Q: The target is a DUF4158 domain-containing protein from an unclassified Streptomyces, possibly a single domain of it.

Target sequence: MARTPLDELVEHWTLLKDEQALVSGKRGVTRLGFAVLLKFYTQYGRFPRNRAQLPGEAVEFVARQVQVPASELESYDWTGRTAEALVQRAMRSRPRKVRTRKGGPVPPPTRCR

Starting nanobody, numbered sequentially along the chain: QVQLQESGGGLVQPGGSLRLSCAASGSISNILNFGWYRQAPGKQRELVAAINTNGPAVYADSVKGRFTISRDNAKNTVYLQMNSLKPEDTAVYYCTATGYNTYRKYWGQGTQVTVSS

The two are predicted to dock like this:
Amino acid sequence: MARTPLDELVEHWTLLKDEQALVSGKRGVTRLGFAVLLKFYTQYGRFPRNRAQLPGEAVEFVARQVQVPASELESYDWTGRTAEALVQRAMRSRPRKVRTRKGGPVPPPTRCR
Amino acid sequence: QVQLQESGGGLVQPGGSLRLSCAASGSISNILNFGWYRQAPGKQRELVAAINTNGPAVYADSVKGRFTISRDNAKNTVYLQMNSLKPEDTAVYYCTATGYNTYRKYWGQGTQVTVSS
Repeated sequence: MARTPLDELVEHWTLLKDEQALVSGKRGVTRLGFAVLLKFYTQYGRFPRNRAQLPGEAVEFVARQVQVPASELESYDWTGRTAEALVQRAMRSRPRKVRTRKGGPVPPPTRCR
Repeated sequence: QVQLQESGGGLVQPGGSLRLSCAASGSISNILNFGWYRQAPGKQRELVAAINTNGPAVYADSVKGRFTISRDNAKNTVYLQMNSLKPEDTAVYYCTATGYNTYRKYWGQGTQVTVSS
């Protein structure tokens, strides 16, 4: 896939309210890097092996949400265990019904609720 | 529980404009984002625009520069301003909302937009 469909972008890369709280104490590239790793980990259950595994549209979307330019990730330490440990600790404190990477299609609109 | 009701659809000539509205009611304090989807006959439903509580709006490439999503928090209403309409925009348009902690997506019943001479 040449790029992330808009549905998948919004569904998988929107910071939830508790995720916004987790990033609120961070600044600059640390805030963006943490947010990107958090959303990646939530979706895939693992951390990215390299920068190429991060869809550019997803990084830009997260960057706008945390108000940090996506270019700041060029200086982020992707090899640091500290960032991964912080994400894993944050994930343990979240509700167990946090979304997995198996997000399904939107339900048909023919059902009245 | 969130209920969504769309309005503002109709028949319009190519190049015209319409403004869709979506009124939200119920447990609306827990909404993370709103979206507008559309489904044309014989096509898959597609997200055309979404807006987060905290600001960024995103658009499908096919509508960028022509459509604007916005929200009025005081009225619990989300809008889709559609300008420079094309026959390809003909579809049923659905408002959606995503719940803050439930990952549930709520749907309106849809409003028809027809762009035709």

A: All structures and binding outcomes here are computed predictions, not measurements.

Q: The first round changes the nanobody from N to K at position 33, in CDR1, and N to W at position 52, in CDR2. What happens?

A: The pair is predicted to destabilize the complex severely, so the starting design stays. N33 only grazes the target's V10 and T14, and N52 its T14, F61 and Q65. With both replaced, the binder cannot be placed reliably, so there are no new contacts to interpret. Charge or bulk could be responsible.

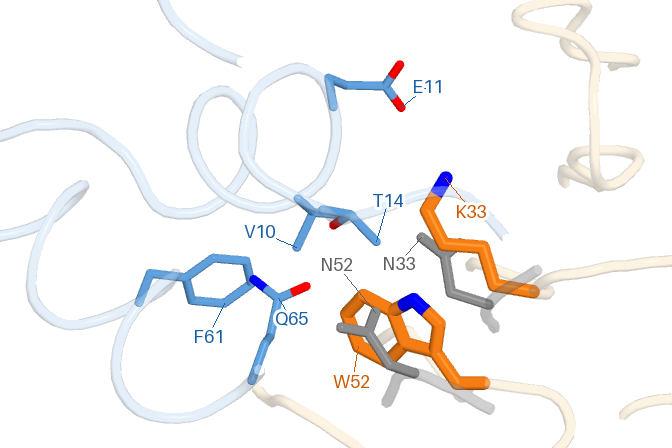
Binder changes N to K at 33 and N to W at 52 near target V10, T14 and F61, with old side chains gray, new ones orange and target residues blue. These views use one predicted model apiece and draw its polar contacts as dashes; the discussion ignores those that don't recur across predictions.

Q: What about N to Y at position 33 alone?

A: That is predicted to stabilize the complex, and it becomes the best design so far. Where asparagine hardly reached, tyrosine rests against the target's V10 and T14. Its broad ring probably suits their methyl groups. The binder also shifts, and its K105 gains a salt bridge to the target's E11.

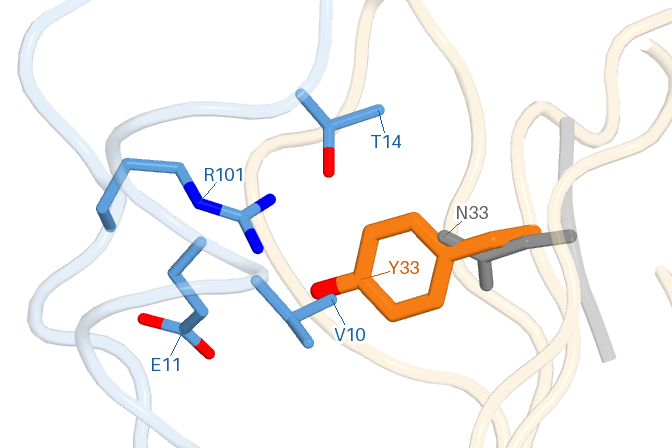
N to Y at binder position 33, with target V10, E11 and T14.

Q: Keeping Y33, what comes of N to T at position 52 and V to A at position 58, both in CDR2?

A: The prediction is a more stable complex again, and both changes carry forward. T52 sits against the target's F61, which asparagine only brushed, and its methyl group plausibly suits that ring. A58 keeps valine's contact with F61 but gives up the target's L6. As the pose moves, binder L47 leaves target V10 and the K105 salt bridge disappears. Neither change can take the credit alone.

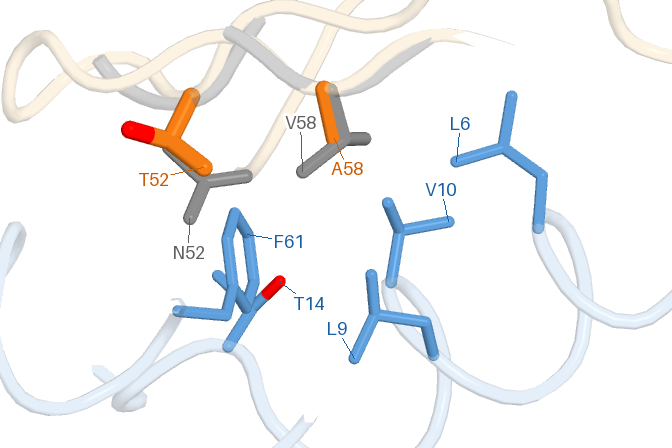
N to T at 52 and V to A at 58 near target L6 and F61, with the old binder overlaid on the new pose.

Q: In CDR3, how does Y to Q at position 103 fare?

A: Predicted stability is about the same, so the change is not kept. Tyrosine skims the target's V106, and glutamine skims V106 and P107, suggesting that the ring contributes little. The pose shifts and binder K64 pairs with target E57, without a net benefit.

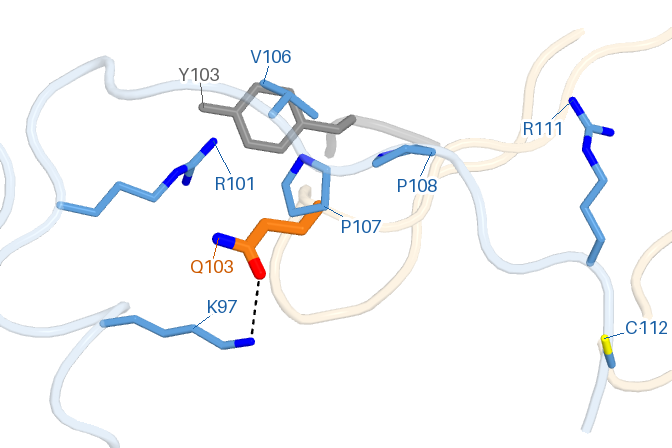
Y to Q at binder position 103, with target V106 and P107.

Q: And A to P at position 57 with Y to G at position 59, in CDR2?

A: Together they are predicted to destabilize the complex and are dropped. The backbone of A57 hydrogen-bonds to the target's R64, whereas proline, a rigid residue with no backbone NH, makes only a glancing contact. Position 59 hardly meets target L6 either way. The binder moves, and T52 loses target F61. The missing hydrogen bond is a plausible cause, though glycine could also loosen the backbone.

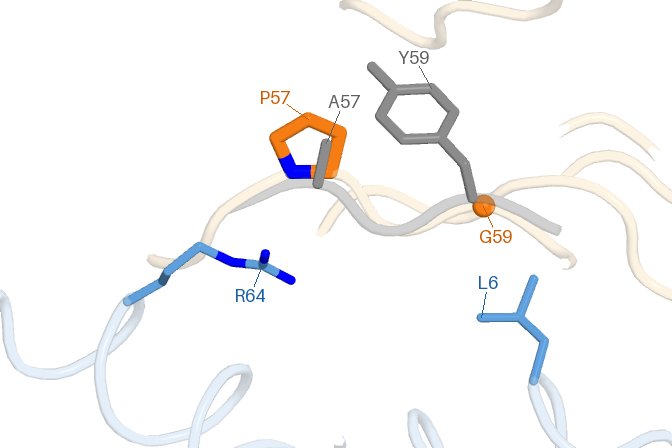
A to P at 57 and Y to G at 59, with target L6 and R64.

Q: What does K to R at position 105, in CDR3, do?

A: It leaves predicted stability essentially unchanged, so lysine stays. K105 has no lasting target contact in the best design so far, while arginine forms a salt bridge with the target's E11. An exposed charge pair may gain little over what each partner gets from water.

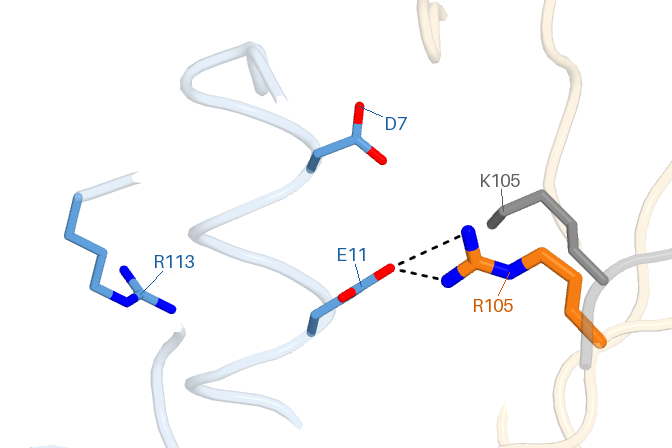
K to R at binder position 105, with target D7, E11 and R113.

Q: How about Y to W at position 100 and R to K at position 104, both in CDR3?

A: The complex is predicted to be about as stable as before, and neither is adopted. Y100 lies against the target's K17, and tryptophan lies against its K97 instead, perhaps an even trade of one lysine for another. Position 104 stays out of steady contact. The backbone of binder S29 gains a hydrogen bond to K17.

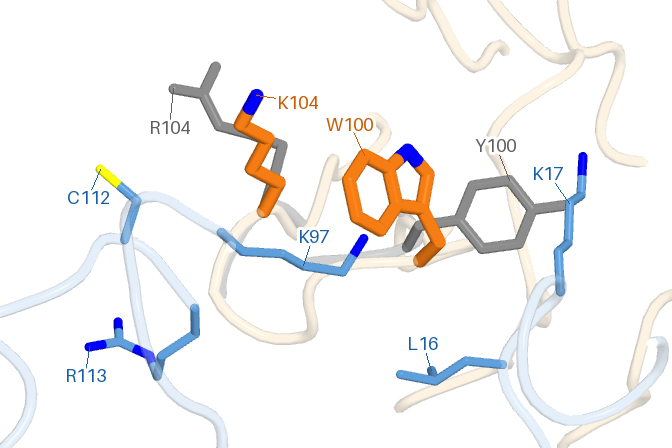
Y to W at 100 and R to K at 104, with target K17 and K97.

Q: This round combines A to S at position 58 with T to Y at position 102, in CDR3. The result?

A: A less stable complex is predicted, so both are discarded. S58 keeps the contact with target F61 and adds a hydrogen bond to target R64. Y102 trades threonine's faint touch on target E11 for equally faint ones on target G103, G104 and P105. The pose shifts, and the binder's framework Y37 loses its hydrogen bond to target D7. That loss may outweigh the new bond, but either change could cause it.

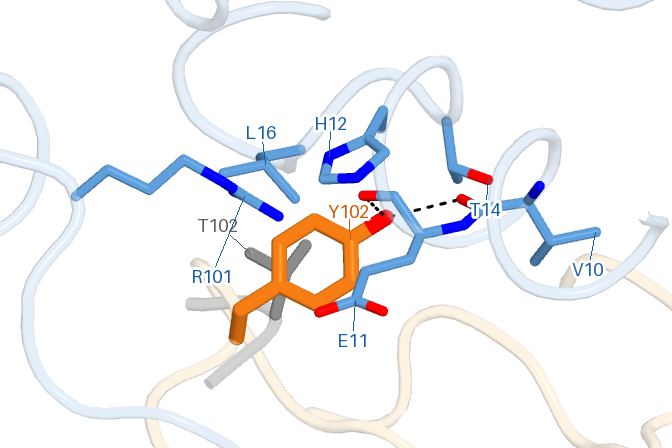
T to Y at 102 near target E11 and R101, with the old binder overlaid on the new pose.

Q: What if T goes to I at position 102, and R to I at position 104?

A: There is no appreciable predicted effect on stability, and the best design so far stands. I102 leans on the target's R101, where threonine only grazed E11. Position 104 still has no steady partner. Extra hydrophobic surface seems to earn little here.

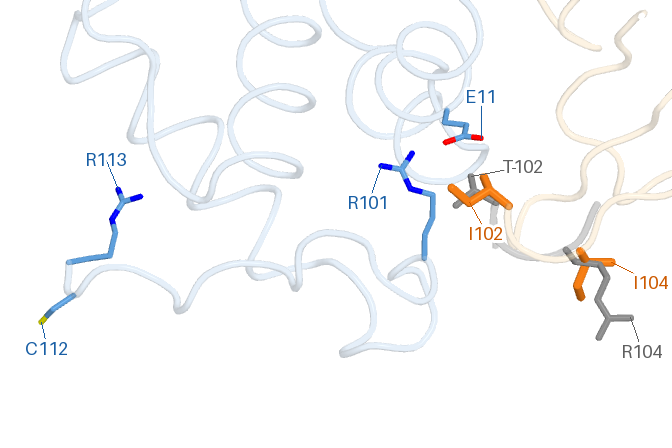
T to I at 102 and R to I at 104, with target E11 and R101.

Q: What follows from Y to R at both position 33 and position 103?

A: The two arginines are predicted to destabilize the complex and are not retained. R33 still meets target V10 and adds a salt bridge to target E11. R103 only brushes target K102 and V106. The binder shifts, taking T52 off target F61. The salt bridge may be a poor substitute for the ring at 33, though added positive charge near the target's basic tail could also hurt.

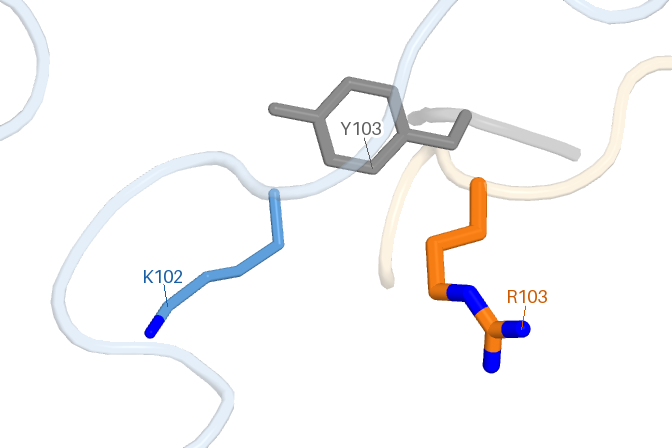
Y to R at 103 near target K102, with the old binder overlaid on the new pose.

Q: And A to L at position 58, with K to Q at position 105?

A: Predicted stability holds roughly level, so neither carries forward. Alanine touches the target's F61, while leucine reaches L6, L9 and V10 as well. Position 105 has no steady contact before or after. Leucine evidently fits this hydrophobic patch, and the contacts do not explain why the pair brings no gain.

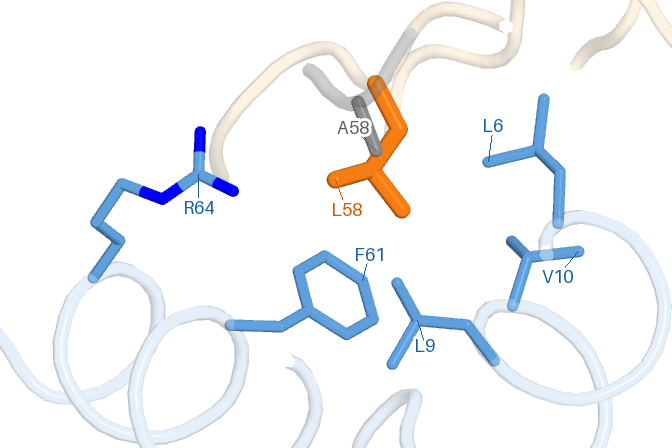
A to L at binder position 58, with target L6, L9, V10 and F61.

Q: What happens with L to Y at position 32, in CDR1, and Y to F at position 59?

A: This combination is predicted to destabilize the complex and is set aside. L32 nestles against the target's T14 and L16, but tyrosine keeps only L16. Position 59 remains at the fringe of target L6. A flat ring may fit that target loop less well than a branched chain, although removing the hydroxyl at 59 could contribute.

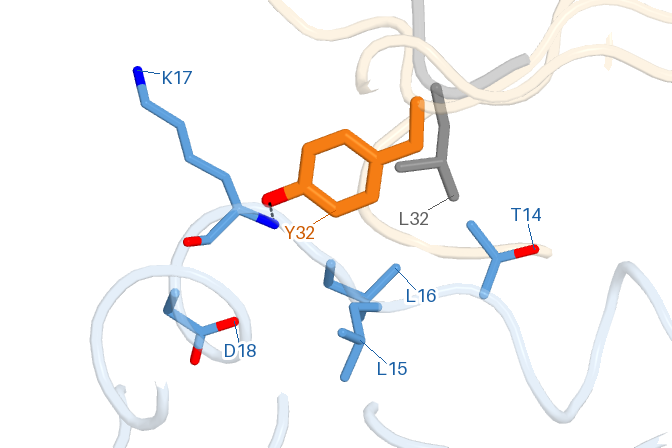
L to Y at binder position 32, with target T14, L15 and L16.

Q: How does L to I at position 32 compare?

A: It is predicted to neither stabilize nor destabilize the complex noticeably, so leucine remains. Isoleucine preserves the contacts with target T14 and L16, consistent with a site suited to branched aliphatic chains. The backbone of binder S29 also picks up a hydrogen bond to target K17.

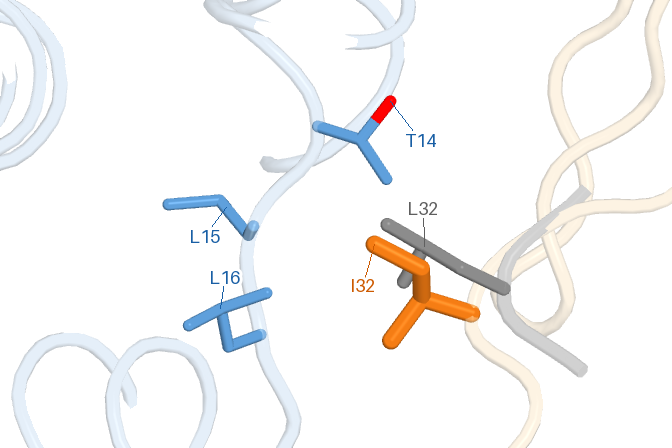
L to I at binder position 32, with target T14, L15 and L16.

Q: What about Y to H at position 103?

A: Stability is predicted to stay much the same, and tyrosine is kept. Histidine gives up the light touch on target V106 and finds no regular partner, again suggesting that this contact matters little.

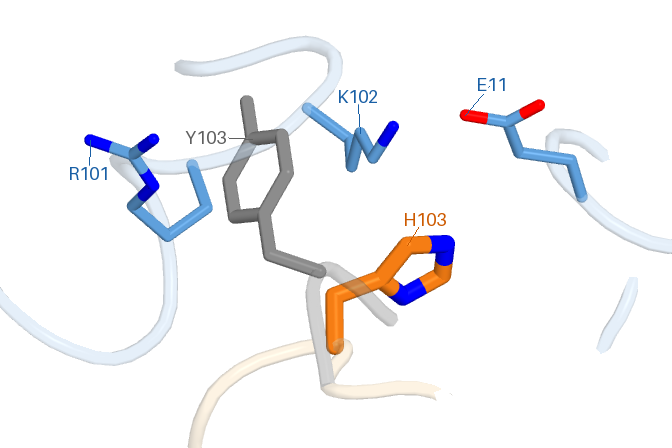
Y to H at 103 near target E11, R101 and K102, with the old binder overlaid on the new pose.

Q: And Y to D at position 103?

A: That too is neutral for predicted stability and is not adopted. Aspartate loses the touch on target V106 and makes no steady contact, despite the target's basic tail. The pose shifts and binder Y100 leaves target K17, apparently at little cost.

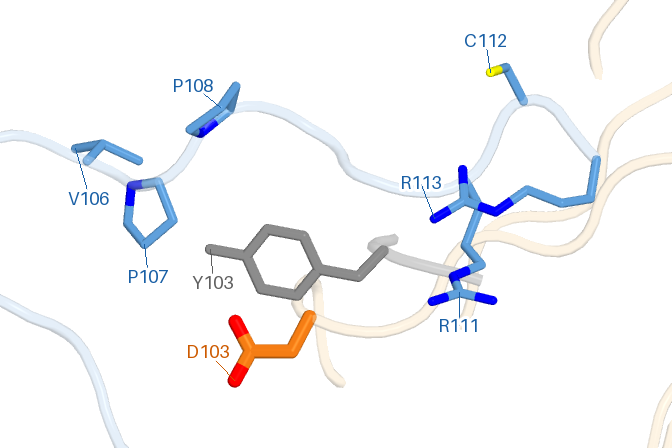
Y to D at binder position 103, with target V106, R111 and R113.

Q: What comes of N to I at position 54, in CDR2, with Y to Q at position 100?

A: They are predicted to stabilize the complex, giving a new best design so far. N54 by now only skims the target's Q20 and Q65, whereas isoleucine settles against both, probably along their carbon stems. Q100 keeps tyrosine's contact with target K17 and adds a hydrogen bond to its backbone, a natural role for a flexible amide. Either change, or both, could supply the gain.

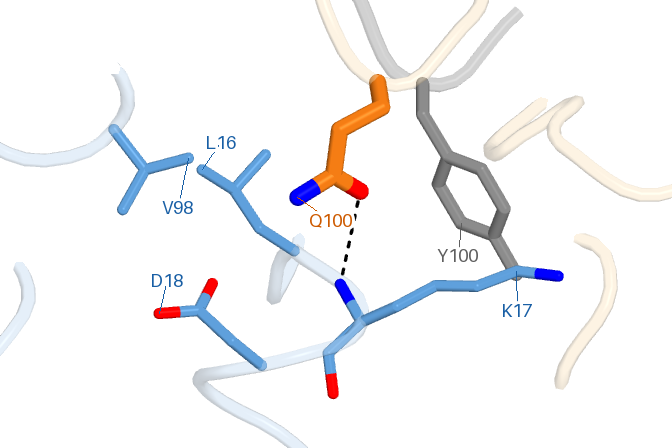
Y to Q at binder position 100, with target L16, K17 and D18.

Q: With I54 and Q100 in place, what does G to D at position 55, in CDR2, do?

A: A large destabilization is predicted, so glycine stays. Neither residue contacts the target steadily, so direct contacts do not explain it. Elsewhere, binder Y33 exchanges target T14 for E11, and binder Y37 no longer rests against target D7. Glycine may permit a turn in CDR2 that aspartate disturbs, with effects across the interface.

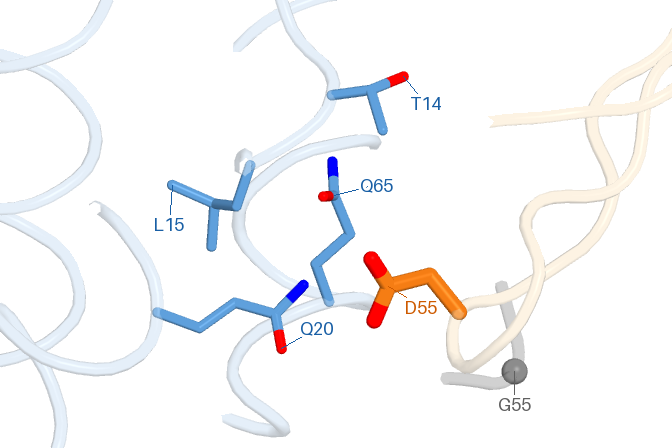
G to D at binder position 55, with target T14, Q20 and Q65.

Q: Which design is best overall?

A: The one carrying Y33, T52, I54, A58 and Q100. It is predicted to form a far more stable complex than the starting nanobody, and its interface is modelled with confidence.

Its sequence: QVQLQESGGGLVQPGGSLRLSCAASGSISNILYFGWYRQAPGKQRELVAAITTIGPAAYADSVKGRFTISRDNAKNTVYLQMNSLKPEDTAVYYCTATGQNTYRKYWGQGTQVTVSS

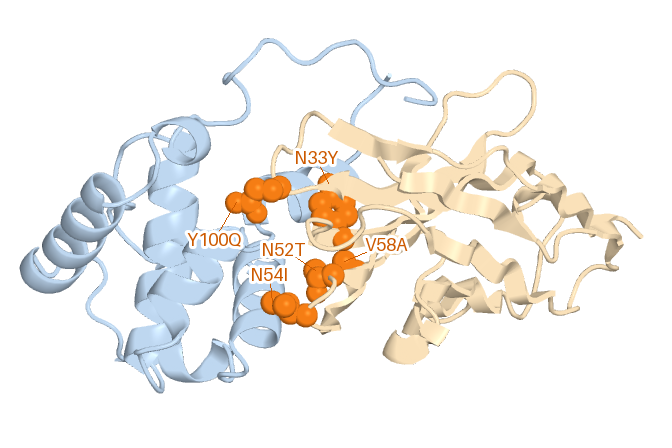
The whole final complex, with the target pale blue, the binder pale orange and side chains that differ from the start as orange spheres.

Q: What does this target want from a binder?

A: The predictions favor close, largely uncharged contact with two target helices and the loop around T14. On the helix near the target's N-terminus, they favor an aromatic ring at binder position 33 covering V10 and neighboring T14, the clearest single gain. Framework Y37 hydrogen-bonds to target D7, and framework L47 covers target L6 and D7. Binder position 32 suits leucine or isoleucine against target L16.

CDR2 carries the other helix. The favored arrangement has compact T52 and A58 against target F61, though leucine appears tolerated at 58. Hydrophobic I54 meets target Q20 and Q65, P56 meets target R64 and Q65, and the A57 backbone bonds to R64. In CDR3, Q100 offers an amide to the backbone of target K17. The gains involving 52, 54, 58 and 100 all come in pairs, so individual shares are uncertain.

Above all, the predictions favor keeping the binder's G55 rather than introducing aspartate. Judging from paired changes, they also argue for caution with positive charge at 33, tryptophan at 52, proline at 57, tyrosine at 32, and serine at 58 with tyrosine at 102. Binder positions 103 to 105 accept several substitutions with little predicted effect, and a salt bridge to target E11 brings no clear benefit by itself.